Interviewer: What surface does this minibinder cover on its target, a putative 3-methyladenine DNA glycosylase from Actinomycetes?

The target is MPIDFLQPADIVAPQLLGCTLTHGGVGIRITEVEAYLDSTDEAAHTYRGKTPRNAAMFGPGGHMYVYISYGIHRAGNIVCGPEGTGQGVLLRAGEVVSGESIAQSRRGEGIPHARLAQGPGNFGQALGLEISDNHASVFGPSFLISDRVETPEIVRGPRIGISKNTEALLRFWIPNDPTVSGRRGYPKE

The starting binder is RLTPEQRALRKELRAFFKAAGSSAETPEELAAAYLKYKKTIPGNLGDFADNAYERHYRRWAEERQ

Structure prediction before any mutation:
Amino acid sequence: MPIDFLQPADIVAPQLLGCTLTHGGVGIRITEVEAYLDSTDEAAHTYRGKTPRNAAMFGPGGHMYVYISYGIHRAGNIVCGPEGTGQGVLLRAGEVVSGESIAQSRRGEGIPHARLAQGPGNFGQALGLEISDNHASVFGPSFLISDRVETPEIVRGPRIGISKNTEALLRFWIPNDPTVSGRRGYPKE
Amino acid sequence: RLTPEQRALRKELRAFFKAAGSSAETPEELAAAYLKYKKTIPGNLGDFADNAYERHYRRWAEERQ
């Protein structure tokens, strides 16, 4: 079933796990994501409203939002929710499943397979994300989101690298997948 | 447990961040200095270096609030 990107980001996020995002000759099976909600989520880029930097997040669902993280990485998000709501899903980690030689050349020599797209910056680098990819549809032609072959086991827990709204369980991952960038085991009770 | 290579790089990164953090006035200046320095780091150590940079960036930015 195609993902309905009009749904809230916390509904869409787990549906992306196991799907493959293809761009620039590289396909990445998504294994870790984080949901960022609208003006009620102090951790979200859109918490304080629309800016030129985050404008793509206020566009239609199923489109890319790409931003520069720490001045050194291109991090990718897929916009969710009704247009104007400012929600999205951060792509945190995945497994390169096609175009591995291209992903390797982007990432550098000596990077193990499991680490090629491990972490939001590495995911973006492996996929070849650029700021010019803002607003691109994930239904083609530049990006294609493909259905998962089987529904993986999915767990959830707190997000990584945020200082606000830290208790919200908005990080989703495939447990024990070696590509997951944060804690990859089952969450503790 | 750090490898010997990671331990050596950690010492170099600490010295670099001390100097660059004192010189940089903007986030863009800090990032540009780091990216220039990163060109000298072997590719397999790039993730280790980026993680250290991100920790420094957060502290550096907090001190300026």

Designer: Mainly the target's stretch from Tyr70 to His73, met by binder helices 2 and 3, plus a patch of Arg107, Arg115 and Asn122. All structures and binding effects here are computed and would need experimental confirmation.

Interviewer: Round one changes the binder's phenylalanine 17 to leucine and aspartate 50 to asparagine. Phe17 has no stable target contact; Asp50 hydrogen-bonds to target His73.

Designer: Predicted affinity falls sharply. No reliable pose emerges, and either mutation could be responsible.

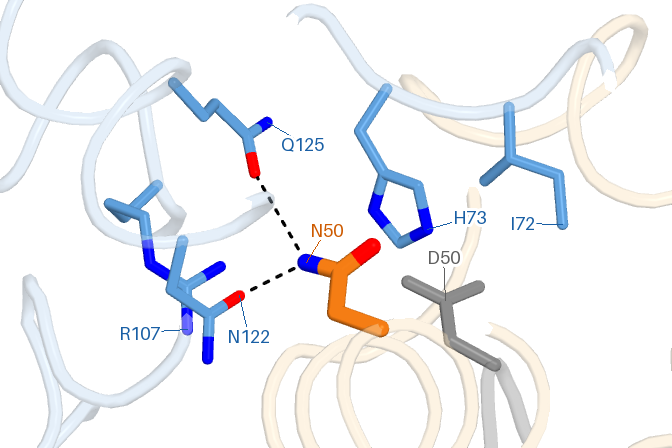
Aspartate 50 to asparagine near target Ile72 and His73, with the old side chain gray, the new orange and target residues blue. The close-ups each come from a single predicted structure, whose polar contacts are dashed; the text counts only contacts that most of the models share.

Interviewer: What about alanine 31 to phenylalanine and aspartate 50 to tryptophan? Ala31 rests on target Gly71, while Asp50 bonds to His73.

Designer: Computed binding goes far down, leaving the binder's placement uncertain. Either large ring may crowd the interface.

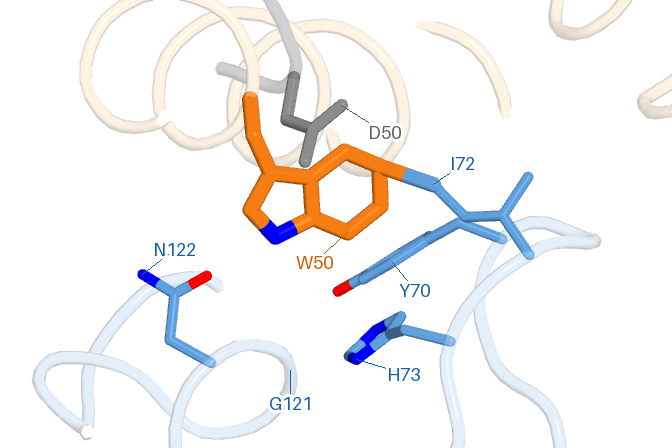
Aspartate 50 to tryptophan, with target Tyr70, Ile72 and His73.

Interviewer: Next come tyrosine 53 to tryptophan, glutamate 54 to asparagine and tyrosine 57 to histidine. All three originals lie against target Tyr70; Tyr53 also hydrogen-bonds to its backbone and touches Ile72.

Designer: This comes out behind in the prediction, without a dependable pose. Helix 3 probably fits less well around Tyr70.

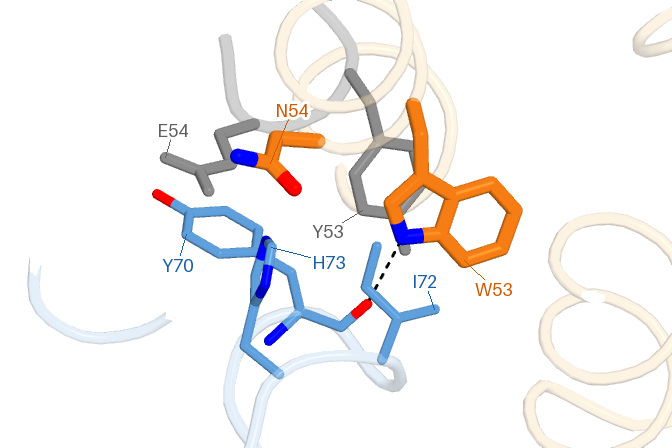
Tyrosine 53 to tryptophan and glutamate 54 to asparagine, with target Tyr70, Ile72 and His73.

Interviewer: And tyrosine 34 to lysine, leucine 35 to alanine and glutamate 54 to aspartate? Tyr34 and Leu35 cover target Ile72, and Glu54 meets Tyr70.

Designer: The modelled interaction gets much weaker, with no clear docking. Stripping hydrophobic cover from Ile72 is a plausible cause, though shortening Glu54 may contribute.

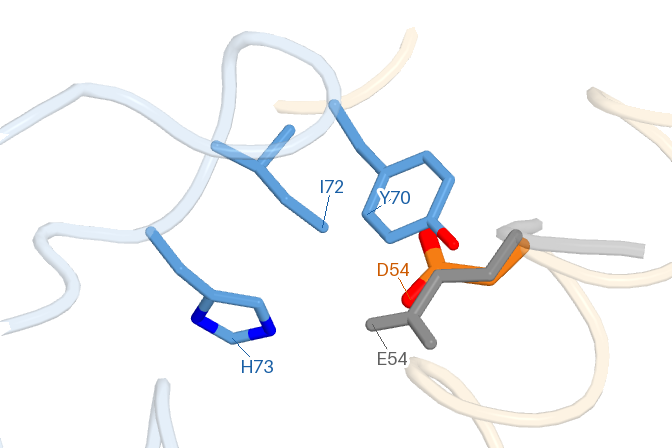
Glutamate 54 to aspartate, laid onto the earlier pose, with target Tyr70, Ile72 and His73.

Interviewer: Round five takes arginine 10 to lysine, asparagine 44 to histidine and aspartate 50 to asparagine. Arg10 lacks lasting contacts, Asn44 grazes target Glu109, Gly110 and Arg115, and Asp50 bonds to His73.

Designer: It is predicted to bind more tightly and becomes the working design. His44 sits against Gly110 and forms a backbone-to-backbone hydrogen bond with Glu109. Asn50 only brushes Ile72 and His73, and Lys10 stays uninvolved. The new loop contact may explain the gain, although it is not isolated. Asp50's hydrogen bond appears dispensable.

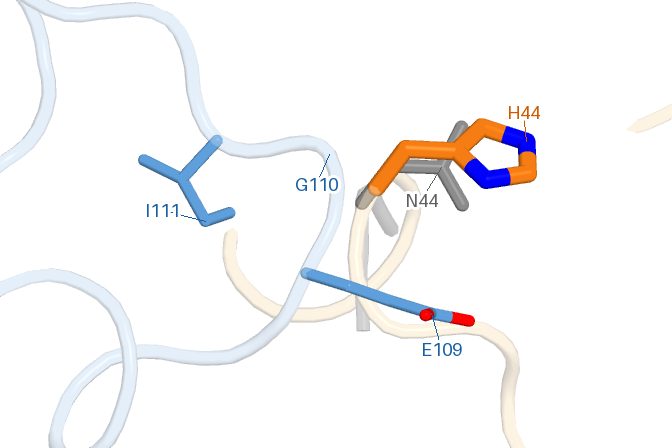
Asparagine 44 to histidine, with target Glu109, Gly110 and Ile111.

Interviewer: From there, tyrosine 34 to arginine, leucine 35 to phenylalanine and arginine 58 to valine? The first two touch target Ile72; Arg58 hydrogen-bonds to Tyr70.

Designer: Predicted affinity drops steeply, and no pose is convincing. Charge and bulk may suit nonpolar Ile72 poorly, and valine's side chain cannot hydrogen-bond.

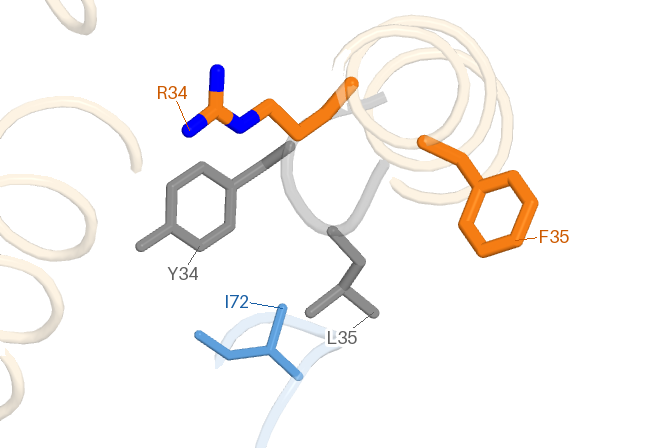
Leucine 35 to phenylalanine and tyrosine 34 to arginine, laid onto the earlier pose beside target Ile72.

Interviewer: Then histidine 44 to aspartate, asparagine 50 to aspartate and tyrosine 53 to phenylalanine? On the target, His44 meets Glu109 and Gly110, Asn50 skims Ile72 and His73, and Tyr53 holds Tyr70 and Ile72.

Designer: That is predicted to bind far more weakly, its position unresolved. Phenylalanine lacks the hydroxyl for bonding to Tyr70's backbone, and Asp44 might repel Glu109.

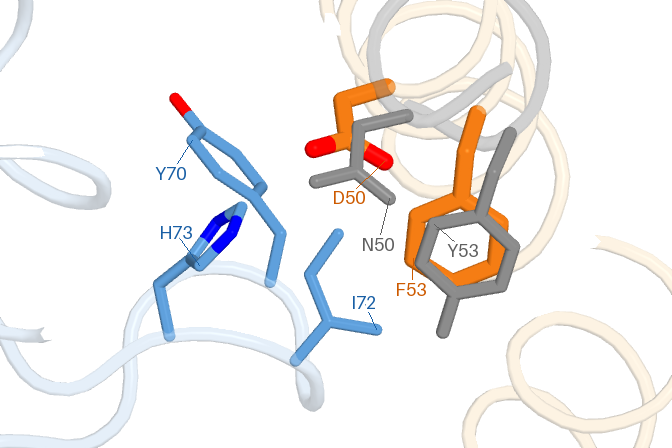
Tyrosine 53 to phenylalanine and asparagine 50 to aspartate, with target Tyr70, Ile72 and His73.

Interviewer: How about leucine 35 to tyrosine, asparagine 50 to leucine and tyrosine 57 to histidine? Leu35 contacts target Ile72, Asn50 grazes Ile72 and His73, and Tyr57 leans on Tyr70.

Designer: It comes out far behind in the prediction, with no trustworthy arrangement. Packing around both Ile72 and Tyr70 may suffer.

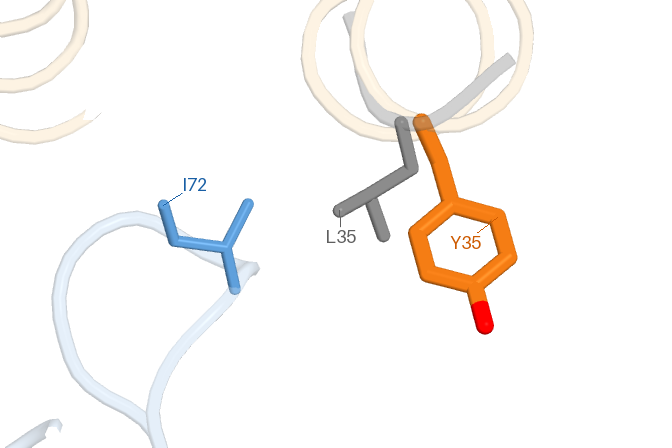
Leucine 35 to tyrosine, laid onto the earlier pose beside target Ile72.

Interviewer: Round nine has asparagine 51 to lysine and arginine 58 to glutamate. Asn51 has no regular partner; Arg58 bonds to target Tyr70.

Designer: Computed binding goes up, and both mutations join the working design. Glu58 keeps a hydrogen bond to Tyr70 and also presses against it, while Lys51 makes no stable contact. Glutamate, a good hydrogen-bond acceptor, may suit tyrosine, but Lys51 could help indirectly.

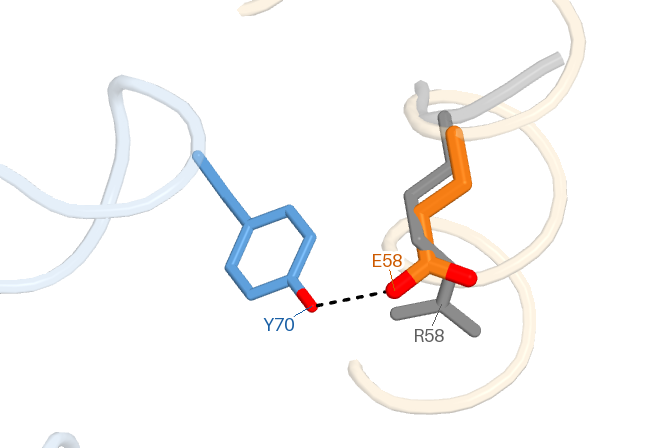
Arginine 58 to glutamate, with target Tyr70.

Interviewer: Now phenylalanine 17 to leucine, lysine 36 to glutamate and glutamate 58 to lysine? Only Glu58 consistently touches the target, at Tyr70.

Designer: The modelled interaction gets weaker. Lys58 retains both kinds of Tyr70 contact and the others gain none, so the contacts don't explain it.

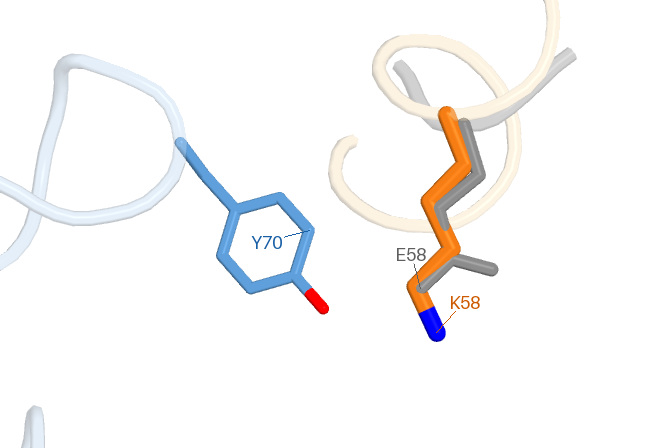
Glutamate 58 to lysine, with target Tyr70.

Interviewer: What of glutamate 25 to glycine in a loop, with alanine 33 to leucine and tyrosine 37 to arginine in helix 2? None steadily engages the target.

Designer: Predicted affinity falls a long way. The replacements make no lasting contact either, but the binder shifts, perhaps because its own fold is disturbed.

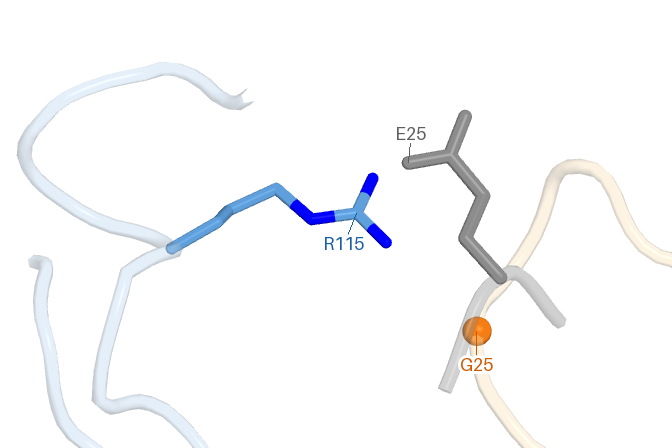
Glutamate 25 to glycine, with the old binder laid onto the new pose and target Arg115 drawn.

Interviewer: And glutamate 29 to aspartate in helix 2, with histidine 56 to phenylalanine and alanine 61 to valine in helix 3? These also lack stable target contacts.

Designer: Predicted affinity rises, making this the working design. No new contact accounts for it; the more hydrophobic residues might steady helix 3.

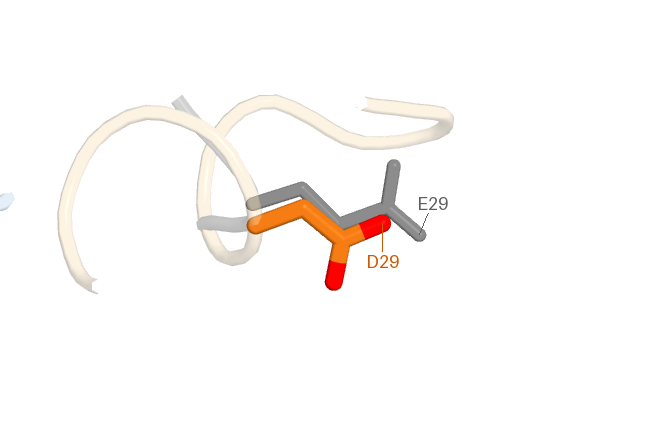
Glutamate 29 to aspartate, with no target residue close enough to draw.

Interviewer: Round thirteen brings aspartate 47 to serine, asparagine 50 to aspartate and glutamate 54 to leucine. Asp47 forms salt bridges with target Arg107 and Arg115 and hydrogen-bonds to Asn122. Asn50 brushes Ile72 and His73, while Glu54 touches Tyr70 and now bonds to His73.

Designer: Computed binding goes down heavily, with no settled pose. Losing the charge that pairs with the arginines is a likely cause, and leucine cannot replace Glu54's hydrogen bond.

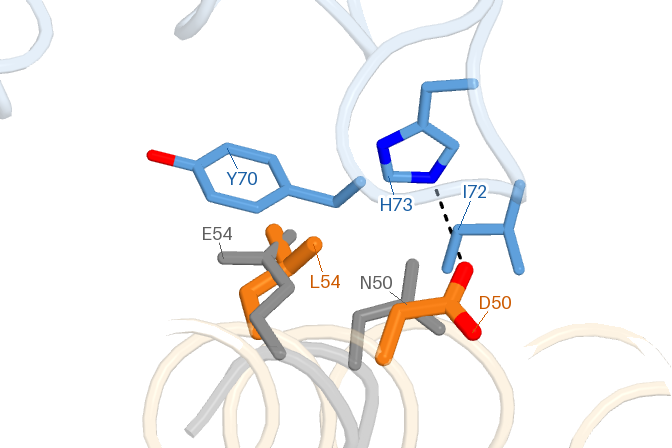
Glutamate 54 to leucine and asparagine 50 to aspartate, with target Tyr70, Ile72 and His73.

Interviewer: What about tyrosine 57 to leucine and glutamate 58 to aspartate? Both originals rest on target Tyr70, Glu58 with a hydrogen bond.

Designer: The modelled interaction becomes far weaker and its geometry uncertain. Removing a ring and shortening the acid may leave Tyr70 poorly covered.

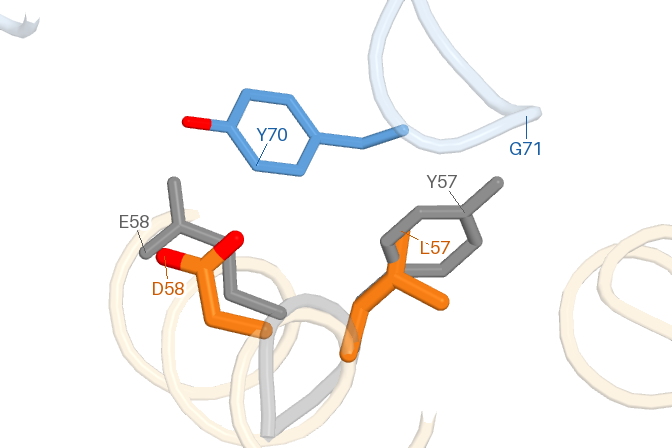
Tyrosine 57 to leucine and glutamate 58 to aspartate, laid onto the earlier pose by target Tyr70 and Gly71.

Interviewer: And leucine 35 to phenylalanine, glycine 43 to glutamine and tyrosine 57 to leucine? Leu35 meets target Ile72, Gly43 skims Glu109 and Ile111, and Tyr57 meets Tyr70.

Designer: It is predicted to bind much more weakly, without a credible placement. Altered packing at Ile72 or Tyr70, or crowding by glutamine, could be responsible.

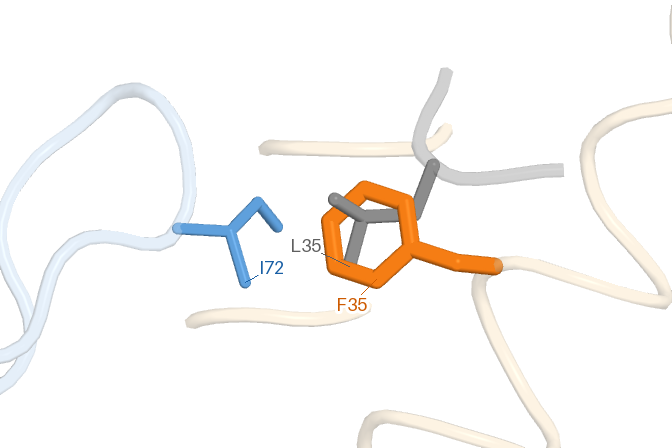
Leucine 35 to phenylalanine, with target Ile72.

Interviewer: Which design is best overall?

Designer: The one from round twelve, which also carries the mutations of rounds five and nine. It has a confidently modelled interface and is predicted to bind far more tightly than the start.

Its sequence is RLTPEQRALKKELRAFFKAAGSSAETPEDLAAAYLKYKKTIPGHLGDFANKAYERFYERWVEERQ

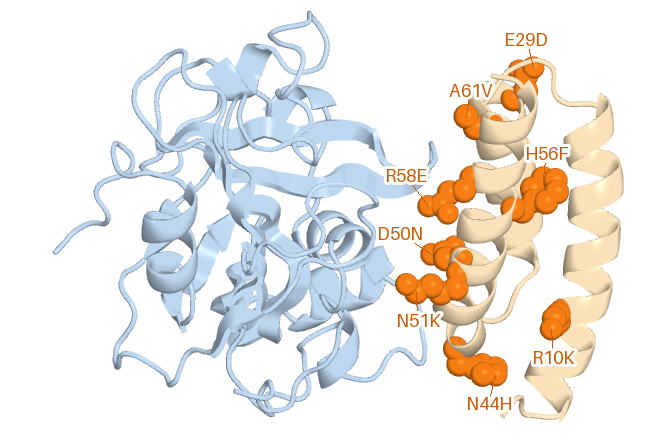
The final complex, target pale blue and binder pale orange, with side chains that differ from the start as orange spheres.

Interviewer: So what does this target want?

Designer: The predictions favor surrounding target Tyr70 with binder tyrosines at 53 and 57 and glutamates at 54 and 58. They favor small Ala31 against target Gly71, hydrophobic Tyr34 and Leu35 over Ile72, and acidic Asp47 facing the two arginines. Binder His44 and Asn50 accompany a predicted gain, though neither is among the final main contacts.

Since mutations always come in groups, individual preferences remain inferences. The predictions argue against adding charge or bulk near Gly71 and Ile72, replacing the binder's interface tyrosines, or neutralizing Asp47. Positions outside the interface also deserve care, because changes there move computed binding in both directions.